The target is a DUF2750 domain-containing protein from Pseudomonas morbosilactucae.

Target sequence: MTAHPQKLHNLLQMAPEARLDYFIRKIADFEVVWALVDAQGHLARGLDRSSVPFWPEEAIATLCACGPWQGFSAQPMVVTDFLARCPGLQVEVFPVPDQPGLRPDMAELVQQIREELAQYE

Starting nanobody, numbered sequentially along its chain: QVQLQESGGGLVQAGGSLRLSCAKSGRDSTLIAVGWFRQAPGKEREFVAAIKWLSGRTNYADSVKGRFTILRDKGMNTAYLQMNSLEPEDTAVYYCAARVIDRSRRALLEFWGQGTQVTVSS

The predicted pose of the binder on its target:
């Protein structure tokens, strides 16, 4: 499904804090999170291999499959599976080309996502 | 292979009620959302209602708010559309659609049922 080009451009220009807020709201809304994986199914990692990047939408993740992640493809994950991985993981939230994403405290990230999910009930 | 089985359509008089069902079969896949759409003769397919599978959050087209309720039974992988206070304008073929994560294909896919006729007579 093709996203509107102007929407994608505007999202890529957002400050890291705004991208974190957008990520939390979107994954709570869609209940799906997007990763990048190589041909063998291995998750993308940051340059220092200490973090794993995630995105709120398939089209955004696909646009970010460039540079060190050239040739990676977007893979969906159910939001509850994502949350179950968080205790053993450092997430980099919504990096874009030329700008890293925030690496939030993982307990706080999980709590914020759970709070966002709850307000939709 | 994911399949959606629709049931519950039929003929009903205005003011009456019907309940549609949409059951997902197939393994190694997870429901993310189920929606109902309808298409009357000569008209475009239109959104009716949707439910997010994990949270249970719902949304409705304005034309059906207050009359239709979408429900889910997570254990049965089945969504229902309870249609009350039916009007002749509700006459249409109703389709369920589901968004599903297929783990073997590593993809979020969309599946559609074959449709069930609802006819509301005056």
């Amino acid at each position: 499904m093709t996203a509107h080009p102007q929407k994608l451009h505007n999202l890529l220009q957002m400050a890291p804090e705004a991208r974190l807020d957008y990520f939390i709201r979107k994954i709570a809304d869609f209940e799906v999170v997007w990763a990048l994986v190589d041909a063998q199914g291995h998750l993308a990692r940051g340059l220092d291999r200490s973090s794993v990047p995630f995105w709120p939408e398939e089209a955004i993740a696909t646009l970010c499959a460039c540079g060190p992640w050239q040739g990676f493809s977007a893979q969906p994950m159910v939001v509850t599976d994502f949350l179950a991985r968080c205790p053993g993981l450092q997430v980099e939230v919504f990096p874009v080309p030329d700008q890293p994403g925030l690496r939030p405290d993982m307990a706080e990230l999980v709590q914020q996502i759970r709070e966002e999910l709850a307000q939709y009930e | 292979q994911v399949q959606l089985q629709e049931s519950g359509g039929g003929l009903v008089q205005a003011g009456g009620s019907l309940r549609l069902s949409c059951a997902k079969s197939g393994r190694d896949s997870t429901l993310i959302a189920v929606g109902w759409f309808r298409q009357a003769p000569g008209k475009e397919r239109e959104f009716v209602a949707a439910i997010k599978w994990l949270s249970g959050r719902t949304n409705y087209a304005d034309s059906v708010k207050g009359r239709f309720t979408i429900l889910r039974d997570k254990g049965m992988n089945t969504a229902y559309l309870q249609m009350n206070s039916l009007e002749p304008e509700d006459t249409a073929v109703y389709y369920c659609a589901a968004r599903v994560i297929d783990r073997s294909r590593r993809a979020l896919l969309e599946f559609w049922g074959q449709g069930t006729q609802v006819t509301v007579s005056s």

All structures and binding changes here are computed predictions, not laboratory measurements.

The first design carries I101E, and the predicted binding call is a large loss. In the starting nanobody, which remains the parent, Ile101 of CDR3 rests against the target's Pro76, Met77 and Val78. Glutamate brings a charge to this nonpolar strand, probably at a high cost in shedding water, and the design has no reliable bound pose.

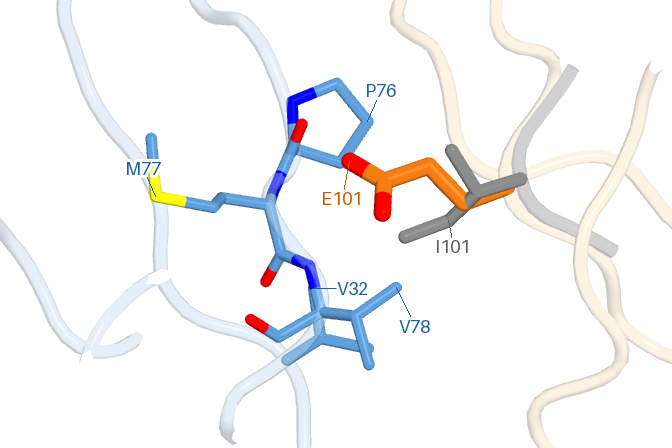
I101E overlaid on the parent's pose, with the old side chain gray, the new one orange and target Val32, Pro76, Met77 and Val78 blue. Only one of the repeated predictions is pictured each time, with dashes for its possible hydrogen bonds; the discussion ignores those that don't recur across predictions.

The binder bearing L108Y is predicted to engage the target far less tightly than the parent does. Leu108, also in CDR3, lies against the target's Trp34 and Pro76. The tyrosine design cannot be placed with confidence, perhaps because a rigid, bulkier ring does not fit there.

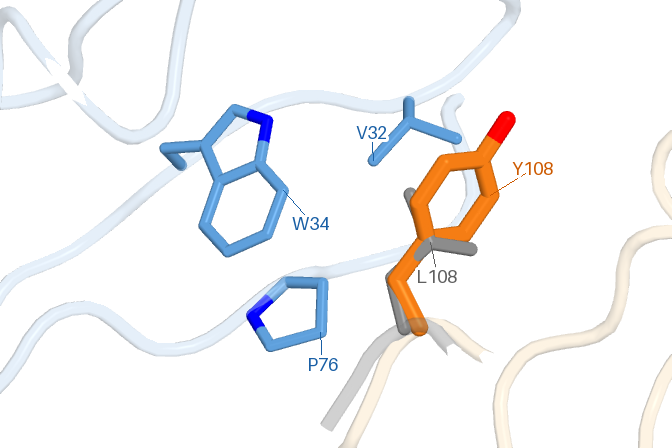
L108Y beside target Val32, Trp34 and Pro76.

With I101T, predicted binding goes down sharply. Threonine branches like isoleucine but is shorter and carries a hydroxyl. No dependable pose emerges, which suggests that even an uncharged, branched side chain is not enough for the target's Pro76, Met77 and Val78.

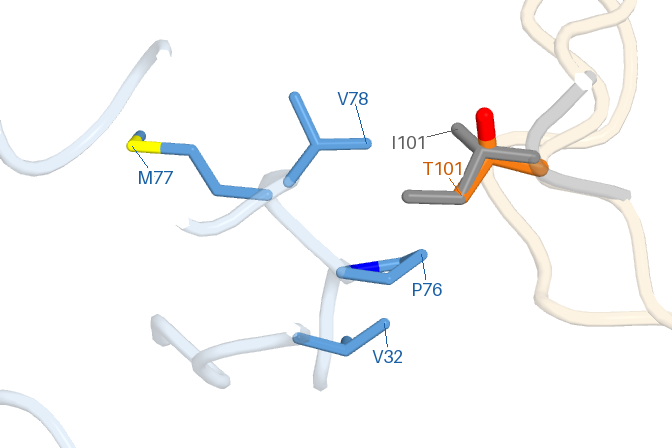
I101T with target Val32, Pro76, Met77 and Val78.

R57P is unfavorable for modelled binding. Arg57 in CDR2 forms a salt bridge with the target's Asp29, hydrogen bonds to its backbone and leans on target Tyr120. Proline keeps only the Tyr120 contact, and the binder's Leu54 also stops packing against target Glu31. Losing both links to Asp29 is a likely cause, though proline may also distort the loop.

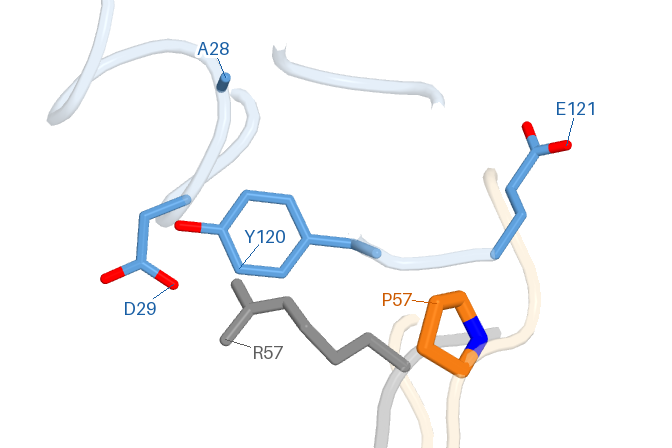
R57P near target Ala28, Asp29, Tyr120 and Glu121.

For the K52H design, the computed result is a loss of binding relative to the parent. Lys52 in CDR2 also pairs with the charge and backbone of target Asp29, while lying along Glu31. Histidine is shorter, stiffer and mostly neutral, so it may reproduce neither role, but its pose is uncertain.

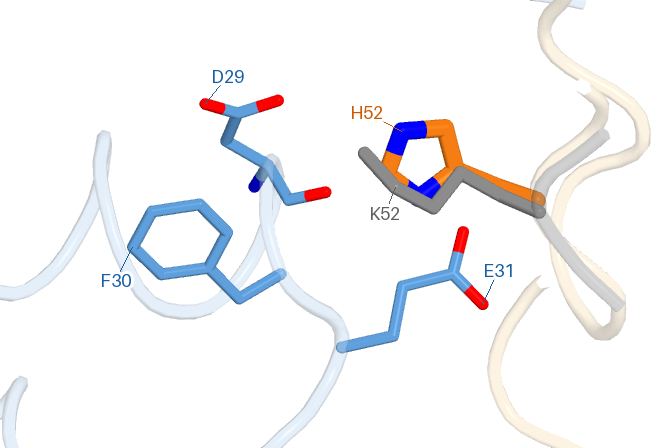
K52H with target Asp29, Phe30 and Glu31.

The I101R design looks like a far worse binder than the parent in the prediction. Isoleucine's packing against target Pro76, Met77 and Val78 gives way to no clear binding mode. Both signs of charge fare badly, consistent with a patch that prefers hydrocarbon.

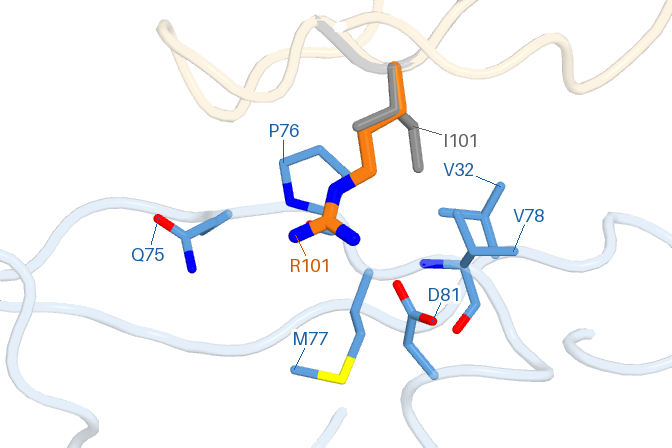
I101R overlaid on the parent's pose, with target Gln75, Pro76, Met77, Val78 and Asp81.

For S55E with R106Y, the predicted binding call is a large loss. In the parent, Ser55 of CDR2 hydrogen bonds to target Glu31 through both backbone and side chain, and Arg106 of CDR3 rests on target Gln75. A new glutamate could repel Glu31, but with paired edits and no trustworthy pose, neither can be singled out.

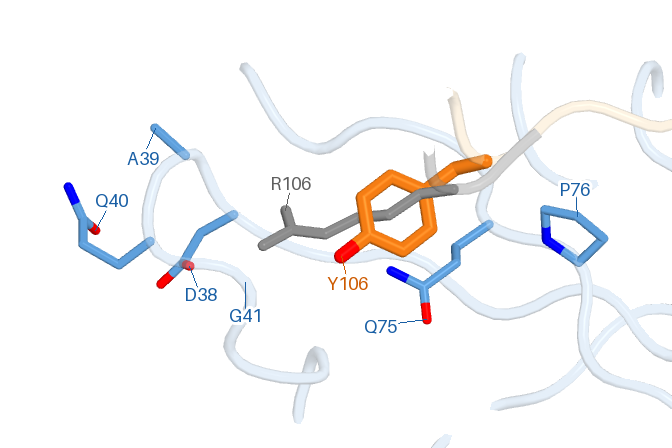
R106Y near target Asp38 through Gly41, Gln75 and Pro76.

The binder bearing L108V is expected to hold the target much less tightly than the parent does. Valine may be too short to reach target Trp34 and Pro76 as leucine does, and the complex is left unresolved. Being nonpolar is apparently not sufficient here.

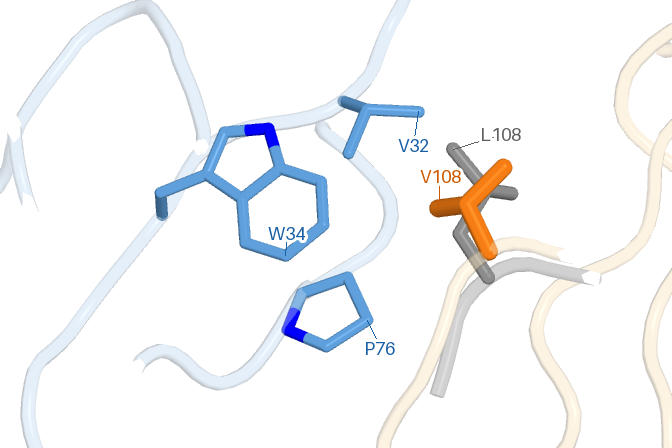
L108V with target Val32, Trp34 and Pro76.

With I32V and S55N together, computed binding falls steeply. The binder's Ile32, in CDR1, sits against the target's Val32 and Val78. Trimming it could loosen that packing, while asparagine could upset Ser55's hydrogen bonds to target Glu31. The design has no convincing pose, and either edit or both could be responsible.

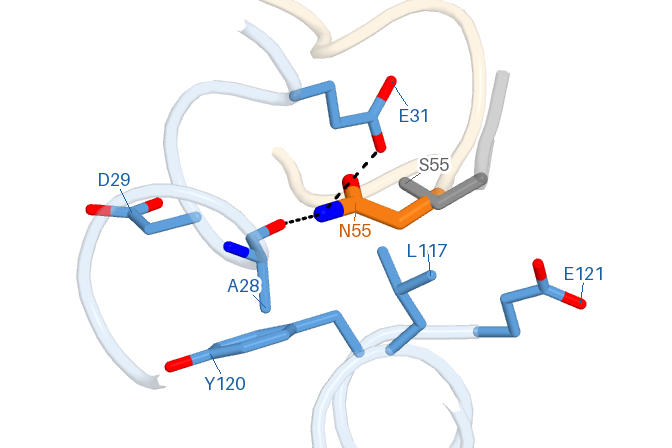
S55N near target Asp29, Glu31, Leu117 and Tyr120.

The pair I32H and I101M is strongly unfavorable for predicted binding. Both of the parent's isoleucines touch target Val78. A polar ring and a flexible chain may cover it less well, but the placement is unreliable and the two effects cannot be separated.

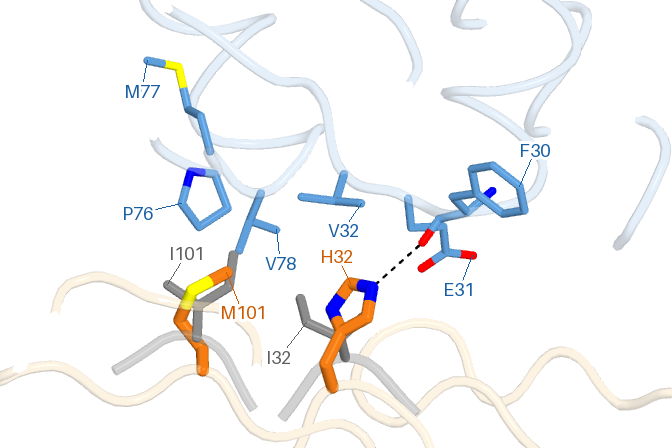
I32H and I101M with target Val32, Pro76, Met77 and Val78.

For the R103H design, the computed result is a gain in binding over the parent. Neither arginine nor histidine at this CDR3 position makes a persistent contact with the target, so the contacts do not explain the gain. R103H is carried forward, and this design becomes the parent.

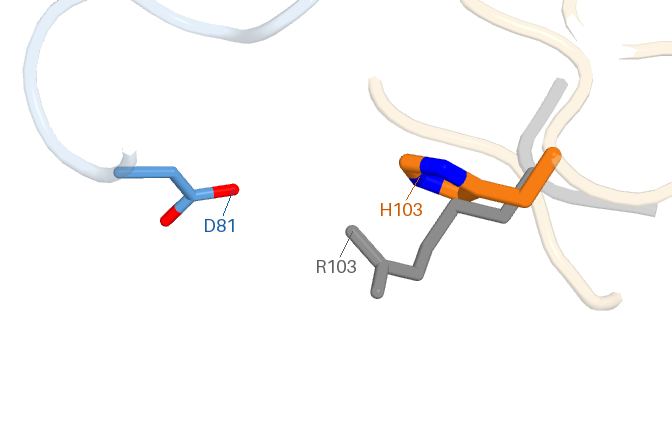
R103H with target Asp81.

The L108F design looks, as modelled, like a much worse binder than the new parent. Leucine's fit against target Trp34 and Pro76 is replaced by an uncertain pose. Phenylalanine lacks tyrosine's hydroxyl yet also fares badly, which, together with valine, points to size and shape as the constraint.

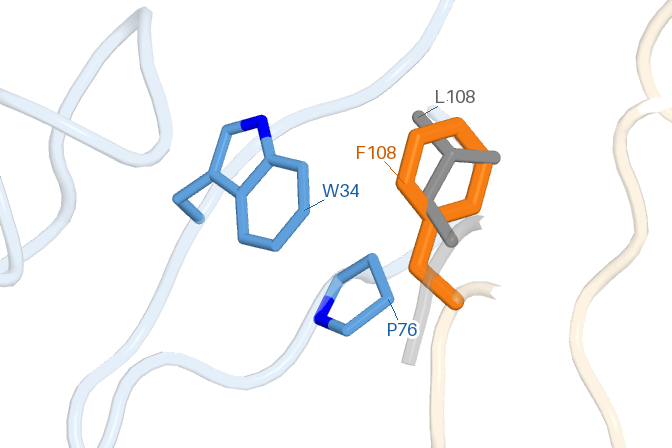
L108F beside target Trp34 and Pro76.

For K52M with L54I, both in CDR2, the predicted binding call is a gain. Met52 gives up lysine's salt bridge and hydrogen bond to target Asp29, keeps the packing against Glu31 and adds Phe30. Ile54 retains leucine's contacts with target Glu31 and Val78 and reaches Thr80. It also makes a backbone hydrogen bond to Glu31, seen in the starting design but not in the parent. Broader packing may outweigh the lost charge pair, though neither edit can be credited alone. Both join R103H in the new parent.

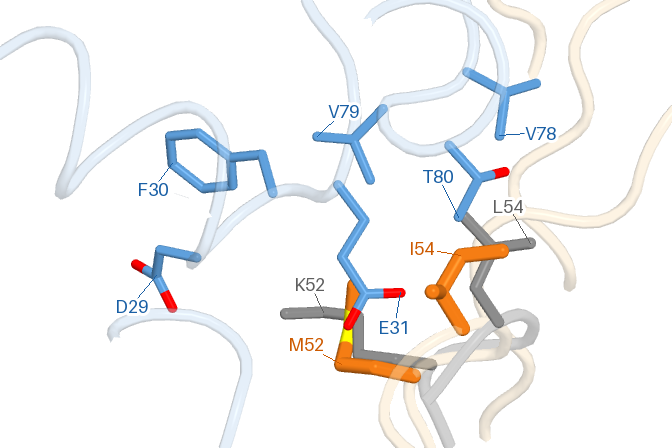
K52M and L54I with target Asp29, Phe30, Glu31, Val78 and Thr80.

The binder bearing M52G and R99E is predicted to engage the target far less tightly than the parent does. Glycine removes the side chain that meets target Phe30 and Glu31, while glutamate reverses the charge of Arg99, a CDR3 residue that only grazes Phe30. No firm pose results, and lost packing, the altered charge or both may be to blame.

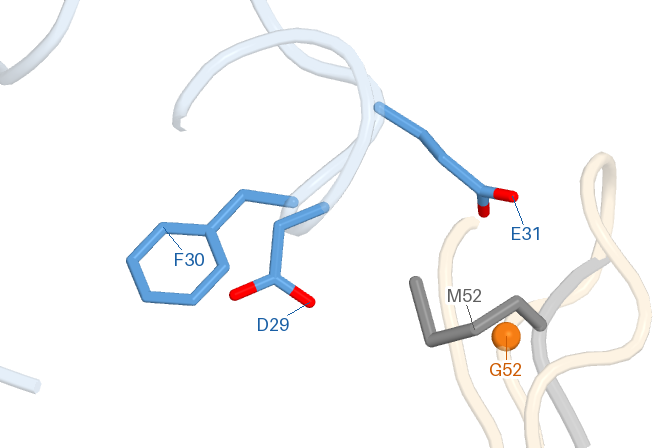
M52G with target Asp29, Phe30 and Glu31.

With A107L, predicted binding stays about where it is. Ala107 in CDR3 only brushes target Pro76, and leucine does no more. Extra nonpolar bulk seems to offer little unless it settles against the target, and the edit is not kept.

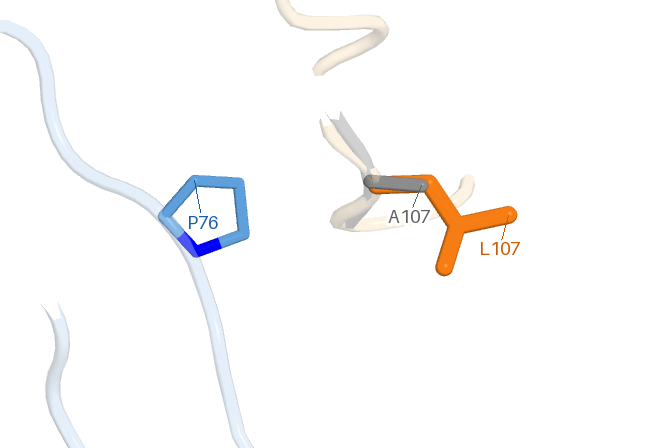
A107L beside target Pro76.

I54D is unfavorable for computed binding. Aspartate hydrogen bonds to target Thr80 but loses isoleucine's packing and its backbone bond to Glu31, and the binder's Thr30 in CDR1 comes off target Val78. The new negative charge also sits close to Glu31, so repulsion and lost packing probably outweigh the added bond.

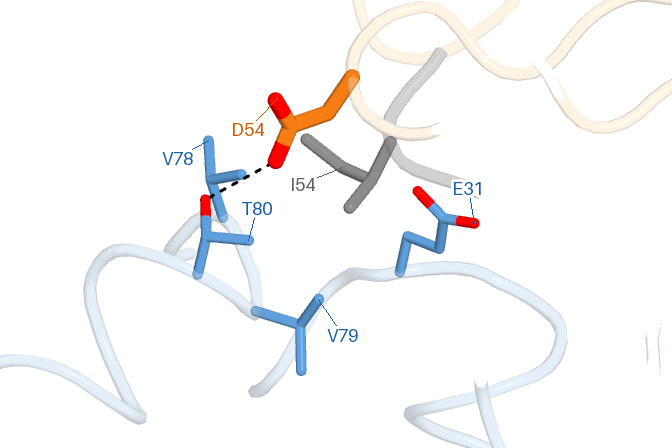
I54D with target Glu31, Val78, Val79 and Thr80.

For the I54R design, the predicted result is a large loss of binding relative to the parent. Arginine might seem a natural partner for target Glu31, yet it touches only Thr80. The binder's Ile32 also loses target Val78, and Ser55 loses its backbone bond to Glu31, suggesting that a poor fit here unsettles neighboring contacts.

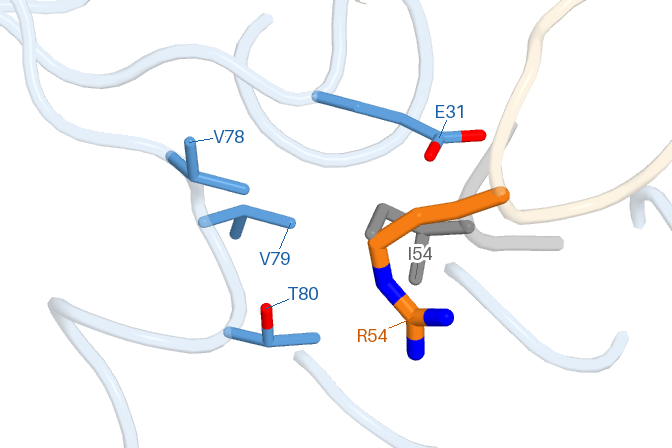
I54R near target Glu31, Val78, Val79 and Thr80.

The I54H design looks like a worse binder than the parent in the prediction. Histidine keeps the contact with target Val78 but loses those with Glu31 and Thr80. Like aspartate and arginine, it appears unable to span these residues as isoleucine does, so Ile54 stays.

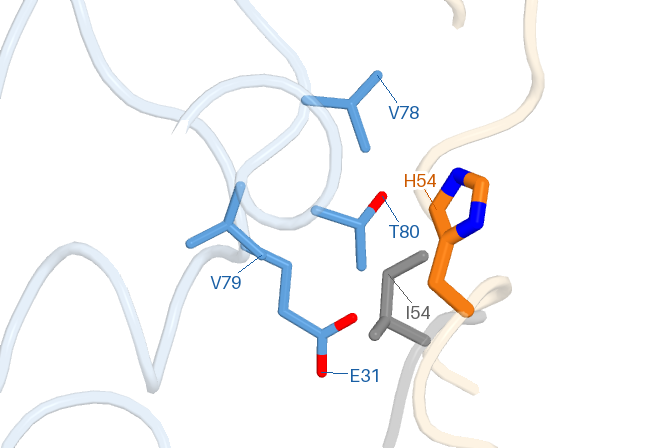
I54H beside target Glu31, Val78, Val79 and Thr80.

The best design overall carries K52M, L54I and R103H. It is predicted to bind far better than the starting nanobody, with a confidently modelled interface.

Final sequence: QVQLQESGGGLVQAGGSLRLSCAKSGRDSTLIAVGWFRQAPGKEREFVAAIMWISGRTNYADSVKGRFTILRDKGMNTAYLQMNSLEPEDTAVYYCAARVIDHSRRALLEFWGQGTQVTVSS

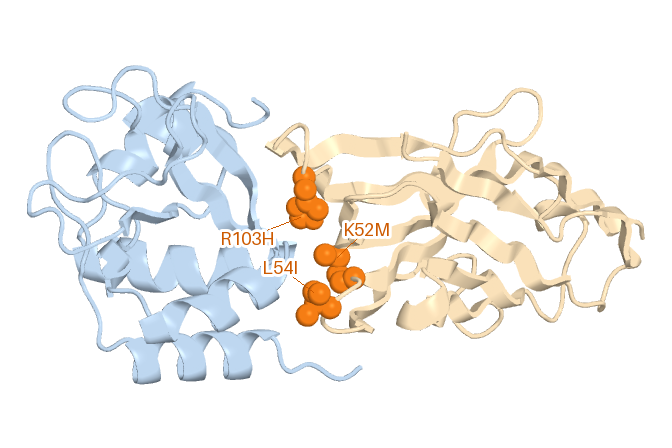
The final complex, with the target pale blue, the binder pale orange and the side chains from K52M, L54I and R103H as orange spheres.

The predictions favor a binder that covers this target's nonpolar strand residues with closely fitting aliphatic side chains: Ile101 on target Pro76, Met77 and Val78, Leu108 on Trp34 and Pro76, and Ile54 across Glu31, Val78 and Thr80. The binder's Thr30 and Ile32 add to the cover of Val78, and Met52, favored together with Ile54, lies on target Phe30 and Glu31. Polar partners complete the modelled interface, with Ser55 bonding to target Glu31, a positive Arg57 pairing with Asp29, and Arg106 bonding to Gln75. Histidine is favored over arginine at binder position 103, for no reason visible in the contacts.

On the binder, the predictions argue against charged or polar side chains at 54 and 101, aromatic or shorter ones at 108, histidine at 52 and proline at 57. The edits at 32, 55, 99 and 106, and glycine at 52, appear only in losing pairs, so the case against each is less certain.